Side-chain substitutions in a minibinder against a Brevundimonas DUF6265 protein

The surface this binder covered, on a DUF6265 domain-containing protein from Brevundimonas, was a stretch of strands and adjoining loops. It combined a hydrophobic patch with arginines and several acidic loop residues. All structures and binding outcomes here were estimated by computation, and none were measured.

Target sequence: MIAMIAAVLLASPSPGPQSAVDLRWMEGVWRACHPGRETVETWTHASEGLLFGHSTTRRGGRLTEWEQLRIIARGGVTLYQAMPNGRDAVDFMLVDQNPQGAVFENRENDWPNVIVYEREGDVMTATIRGLEGENEPVMTWAFEPGDQTSCD

Starting binder, 81 residues: QEERDAYEEDRRAFLLFLRRQLERDPDFDPADPDGPAARFRRYFGSDEIYEEVFARRGFPFAAAGMSREEQLEAIAELLRQ

Modelled complex:
């Protein structure tokens, strides 16, 4: 009996999280600064199971990219939707979480396949990467609580 | 001591992405405006990186006749720079 329970837990991951999803820790205005590059990402917690987001990236003060974002519970799963420059959504399913971390996956996308958000104190780190075992390419942002002041 | 900045990190990530796609997908077209290379640029694009990789070298947009092997060699050369 005990061995059967352990095998079931290892062999059959749930399709997306089935417990209450709490992503309020993502809410805020966030700024990631690198020499020559600034990304501002904003998240608003609209209701349980719904967050709205958007980001802008500037290089040399010039807007080079922007994106609309949404996290929405639909059909028993939670989706991270990326709409680069407001275009058609690319969906990533929530596949893992902890109190201040979330992992979203789309194995059918060319790249990225995985989006990771983790918060520790006042730093929220976003990472995008390929599938398991792929060490490159990887892109990472270290977001701190932002205001309207640019990186200096 | 070598200092990393966002440009060099983005440039390396993009070049490694192109190599990955060429190695994994025999039908990958870097010049496809709706393809994976265009989507990668939209997430992390820089006109300077795009122009270095695509316009100055003629890589994907001007080099429709480049073989897969020629494209991989161009990427390897850009990574050495």
């Amino acid at each position: 009996m005990i061995a059967m329970i352990a095998a079931v837990l290892l062999a059959s991951p749930s399709p997306g999280p089935q417990s209450a999803v709490d992503l309020r820790w993502m809410e805020g205005v966030w700024r990631a600064c690198h020499p020559g590059r600034e990304t501002v990402e904003t998240w608003t917690h609209a209701s349980e199971g719904l967050l709205f987001g958007h980001s802008t990236t500037r290089r040399g003060g010039r807007l080079t990219e922007w994106e609309q974002l949404r996290i929405i519970a639909r059909g028993g799963v939670t989706l991270y939707q990326a709409m680069p420059n407001g275009r058609d959504a690319v969906d990533f399913m929530l596949v893992d979480q902890n109190p201040q971390g979330a992992v979203f996956e789309n194995r059918e996308n060319d790249w990225p396949n995985v989006i990771v958000y983790e918060r520790e104190g006042d730093v929220m780190t976003a990472t995008i990467r390929g599938l398991e075992g792929e060490n490159e390419p990887v892109m990472t942002w270290a977001f701190e609580p932002g205001d309207q002041t640019s990186c200096d | 001591q070598e200092e990393r900045d966002a440009y060099e990190e983005d440039r390396r990530a993009f070049l490694l992405f192109l190599r990955r796609q060429l190695e994994r997908d025999p039908d990958f077209d870097p010049a496809d405006p709706d393809g994976p290379a265009a989507r990668f640029r939209r997430y992390f694009g820089s006109d300077e990186i795009y122009e270095e990789v695509f316009a100055r070298r003629g890589f994907p947009f001007a080099a429709a006749g480049m073989s897969r092997e020629e494209q991989l060699e161009a990427i390897a050369e850009l990574l050495r720079q």

In the starting model, the binder's first helix paired D10 with target R37 and R59, and R20 and R24 with target E134. Its second helix laid F40 and F44 against target W111. Each mutant was made from the best design up to that point, which I call the working design.

With the starting design as the baseline, R42->Y lowered predicted affinity. Binder R42, in the second helix, had sat near target R87, so removing a like charge looked reasonable on paper. The tyrosine mutant gave no reliable pose, however, leaving no contacts to explain the loss. Arginine stayed.

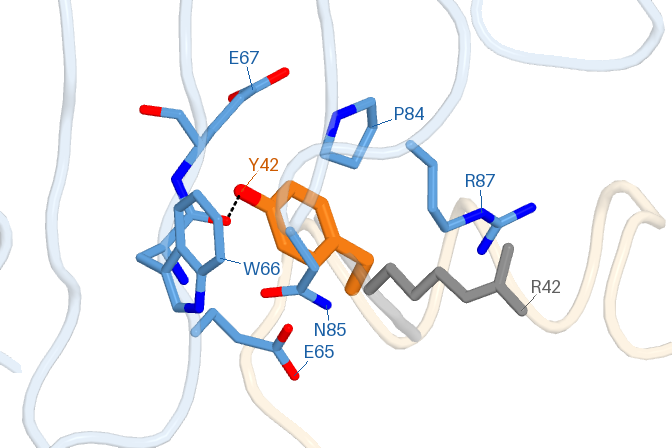
R42->Y near target E65, P84, N85 and R87, with the old side chain gray, the new one orange and target residues blue. Only one of the repeated predictions is pictured each time, with dashes for its possible hydrogen bonds; the discussion ignores those that don't recur across predictions.

The R24->K mutant, modelled with the target, was seemingly a weaker binder. R24, in the binder's first helix, had formed a salt bridge with target E134. Lysine keeps the charge but is shorter and offers fewer hydrogen bonds. That may have mattered, though the complex was too uncertain to tell, and the substitution was dropped.

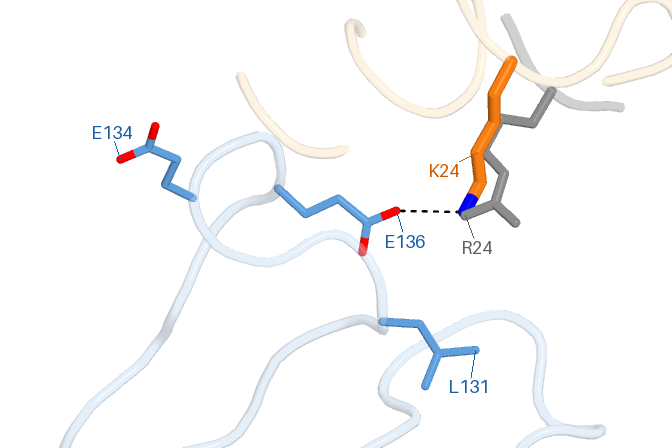
R24->K with target L131, E134 and E136.

Set against the working design, Y43->S was predicted to be superior. The tyrosine, in the second helix, had rested on target P84, whereas serine only grazed target R37, T57 and E65. The binder shifted, bringing its L16 and R19 to target N135 and its F17 to target P137, while its P36 and R39 left target D110. Removing the bulky ring may have allowed a better overall seating. S43 was carried forward.

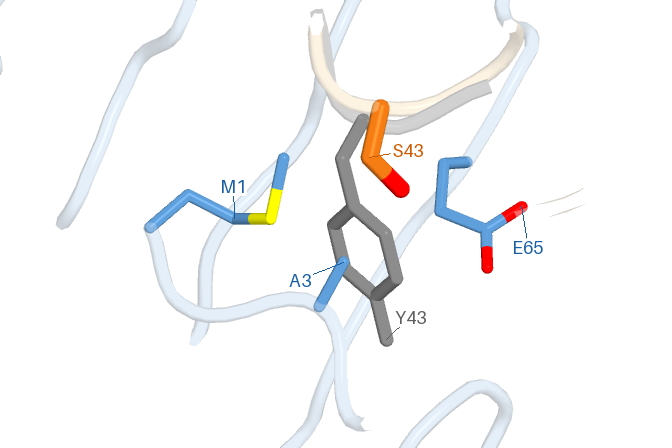
Y43->S, with the old binder laid onto the new pose, near target M1, A3 and E65.

S46->V yielded a binder expected to grip the target more firmly. In the loop after the second helix, serine had brushed target P35, G36 and R59, and valine brushed only R59. The pose moved again: binder D10 gained a salt bridge to target R59 and contact with M139, and the backbone of binder R42 traded target T64 for N85. Since valine itself did so little, the benefit was probably indirect, perhaps through loop shape. V46 joined the working design.

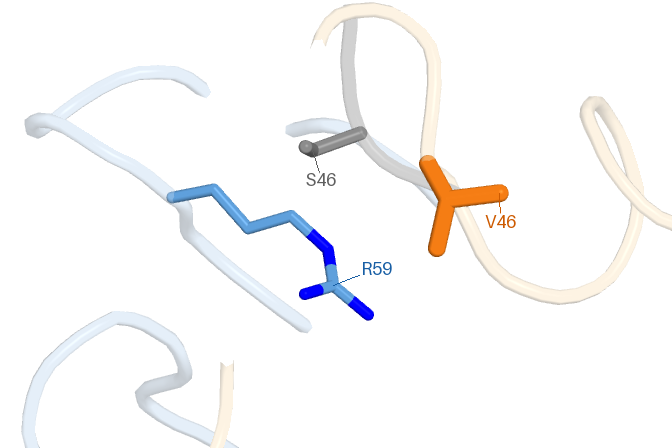
S46->V beside target R59, with the old binder laid onto the new pose.

Tried on this updated design, R24->K probably made no difference to binding. Here neither arginine nor lysine held a lasting contact with the target. The earlier penalty had come when R24 was paired with target E134, which suggests that the choice mattered only when the side chain was engaged. R24 was retained.

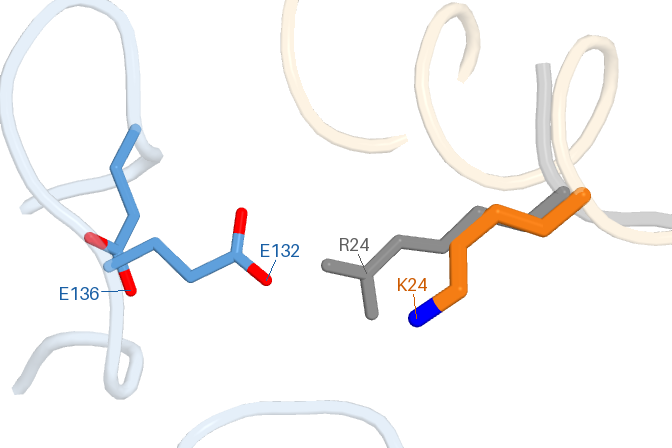
R24->K with target E132 and E136.

When E9->A was introduced, predicted binding declined. This first-helix glutamate had made a salt bridge with target R37, lain against M139 and T140, and hydrogen bonded to both the side chain and backbone of T140. Alanine kept none of that, and in the shifted pose binder D10 also lost target R59 and M139. The working design kept E9.

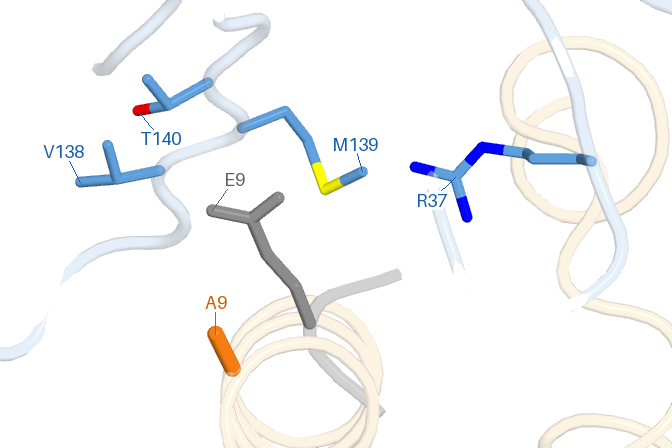
E9->A with target R37, V138, M139 and T140.

Relative to the working design, S43->A lowered computed affinity. Both residues made only glancing contact with target E65, P84 and N85, and the one change seen was binder D10 leaving target M139. With serine ahead of both tyrosine and alanine, the position seemed to suit something small and polar, although no specific hydrogen bond accounted for that. Serine stayed.

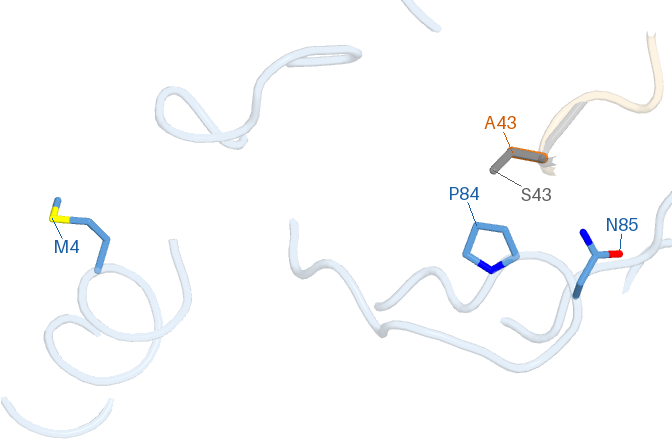
S43->A with target M4, P84 and N85.

The modelled F44->L mutant appeared to be a much weaker binder. At the end of the second helix, phenylalanine had spanned target W111, I128 and M139. Leucine kept the backbone hydrogen bond to target R59 but reached only M139 of those three, and new contacts from the following binder loop did not compensate. The patch apparently needed the breadth of the ring, so F44 remained.

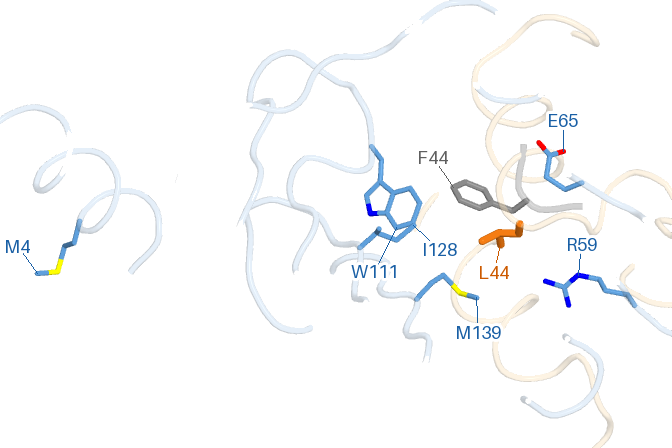
F44->L with target R59, W111, I128 and M139.

Compared with the working design, A13->G was far inferior in predicted binding. The alanine methyl, on the first helix, had nestled against target P137 and M139. Glycine hardly reached them, and the binder shifted, losing the bonds from its D10 and F44 to target R59. Lost packing and glycine's poor helix propensity could both have contributed. The mutant was discarded.

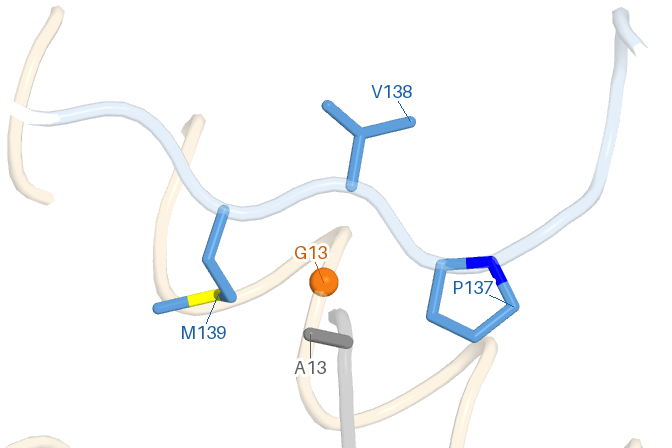
A13->G with target P137, V138 and M139.

G45->M gave a binder predicted to hold the target much less firmly. This glycine, just past the second helix, had hydrogen bonded through its backbone to target R59. Methionine lay against target T64 instead, and the pose moved. Glycine can adopt backbone angles that other residues resist, which may have been what the loop needed to meet R59. G45 was kept.

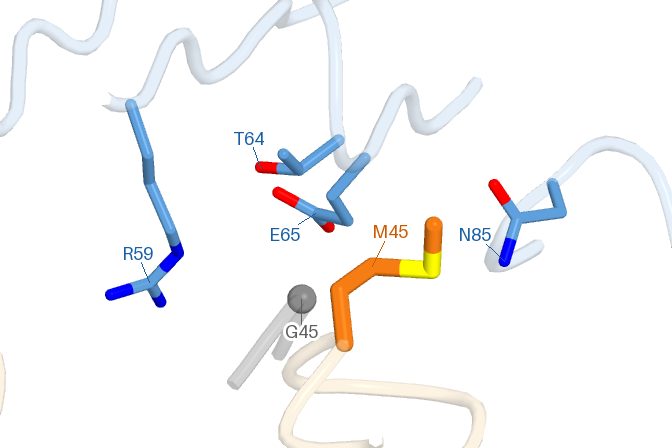
G45->M with target R59, T64, E65 and N85.

E2->R probably left binding unchanged. Near the start of the first helix, glutamate had only skimmed target P35, and arginine found no regular partner. A charge reversal this far toward the edge seemed to have little to act on, and it was not adopted.

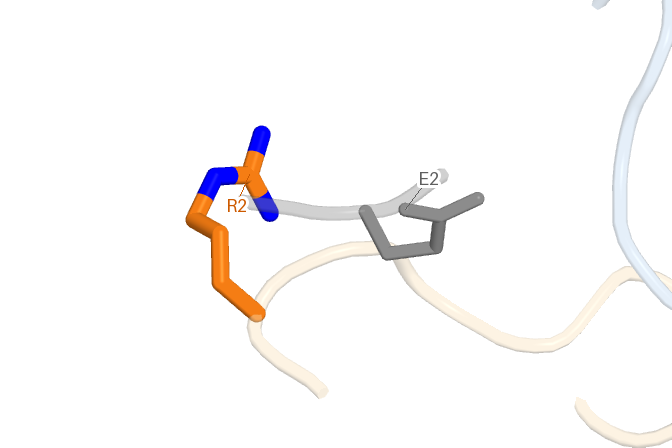
E2->R, with the old binder laid onto the new pose and no target residue close enough to draw.

With F40->M in the working design, computed binding declined sharply. This second-helix phenylalanine had touched both W111 and M139 on the target, whereas methionine touched only W111. A new contact between binder F17 and target P137 did not make up for it. As at position 44, a rigid aromatic ring seemed to cover the patch better than a nonaromatic side chain. F40 stayed.

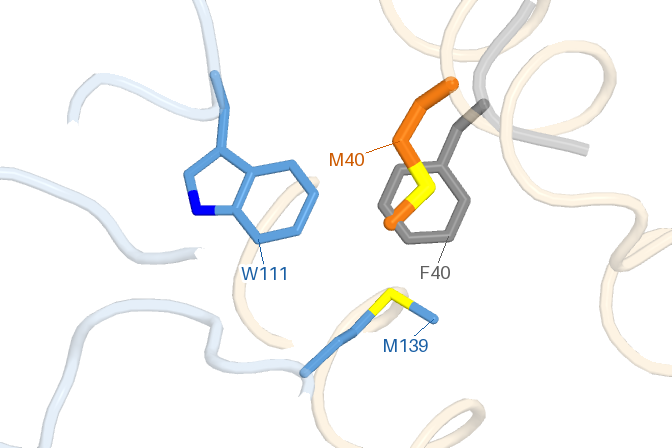
F40->M with target W111 and M139.

R39->K kept predicted affinity at baseline. R39, in the second helix, had paired with target D110 in the starting model, but in this comparison neither arginine nor lysine engaged the target consistently. That fit the neutral result, and the working design was left alone.

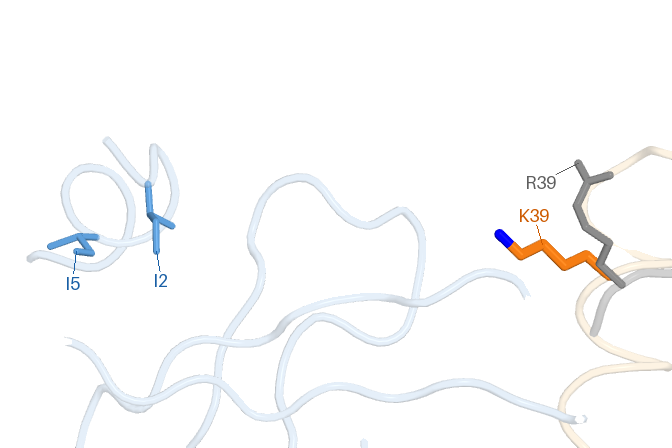
R39->K with target I2 and I5.

The E9->N mutant was seemingly a weaker binder in the model. Asparagine is polar, but it is shorter than glutamate and uncharged, and it preserved none of the contacts with target R37, M139 and T140. As with alanine, the pose shifted and binder D10 lost target R59. Together the two mutants suggested that polarity alone could not replace glutamate's reach and charge, so E9 stayed.

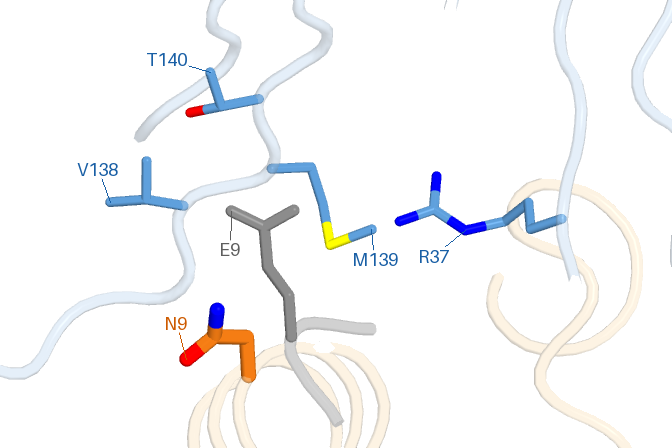
E9->N with target R37, V138, M139 and T140.

Against the working design, A13->V came out superior in predicted binding. Alanine had contacted target P137 and M139, while valine settled on M139. Nearby, binder E9 gained a hydrogen bond to target H34, and binder R12 formed a salt bridge to target E136 as binder R20 lost one. The order of glycine, alanine and valine suggested that more nonpolar bulk beside M139 helped, at least up to this size. V13 was carried forward.

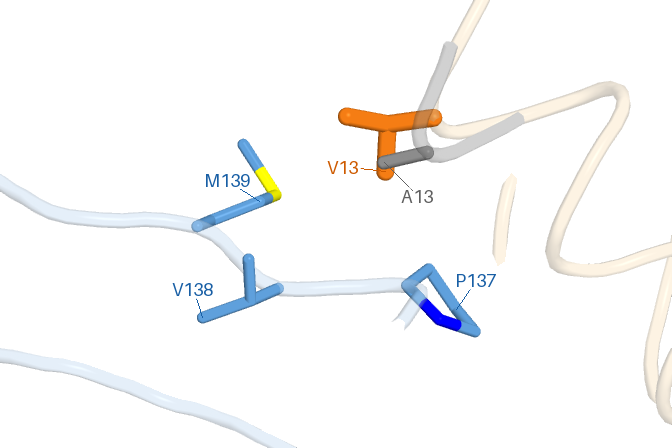
A13->V with target P137, V138 and M139.

G65->A yielded a binder expected to grip just as firmly as the working design. Neither residue at this binder loop position had a persistent target contact, so the added methyl presumably had nothing to gain or disturb at the interface. It was not kept.

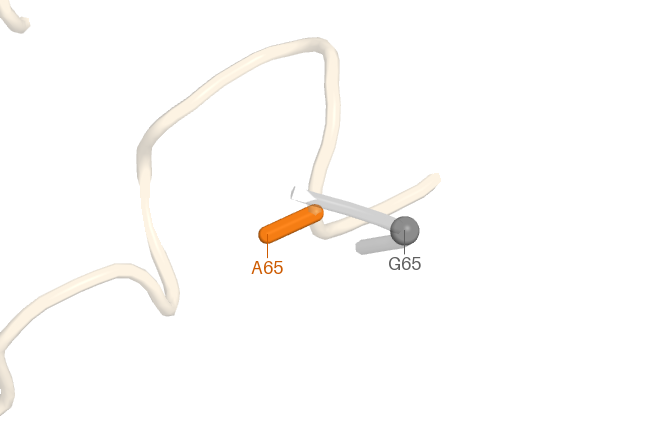
G65->A, with no target residue close enough to draw.

The best design overall carried Y43->S, S46->V and A13->V. It was predicted to bind far better than the starting design, and its interface was modelled with confidence.

Final binder: QEERDAYEEDRRVFLLFLRRQLERDPDFDPADPDGPAARFRRSFGVDEIYEEVFARRGFPFAAAGMSREEQLEAIAELLRQ

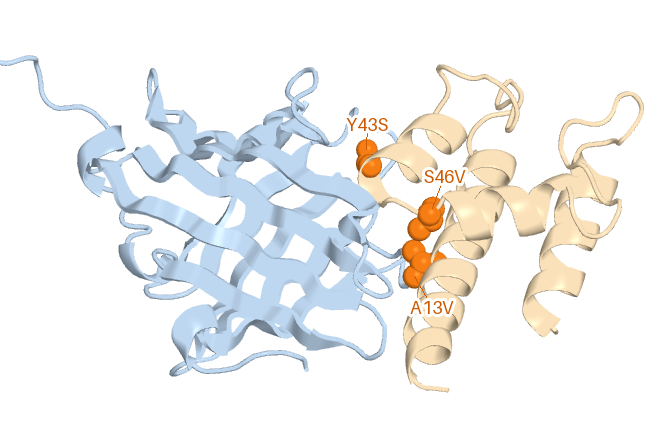
The final complex, with the target pale blue, the binder pale orange and side chains that differ from the start as orange spheres.

What the predictions favored most clearly was good coverage of the target's W111, I128 and M139 patch. That meant aromatic rings at binder positions 40 and 44 and a compact hydrophobic side chain at 13, preferably valine. Around that core they favored a long acidic residue at binder 9, near target H34 and R37, a small polar serine at 43, glycine at 45 for the backbone bond to target R59, and valine over serine at 46.

In the final model, binder D10 also paired with target R37 and R59, and binder R12, R19 and R20 met target E134 or E136, though none of those binder positions was varied. Binder R24 and R39 had regained their salt bridges to target E134 and D110, so their tolerance of lysine may have depended on the pose. Binder positions 2 and 65 were indifferent to the substitutions tried. The changes to avoid, by these predictions, were methionine at 40, leucine at 44, glycine at 13, a bulky residue at 45, a short neutral one at 9, and tyrosine at 42 or 43.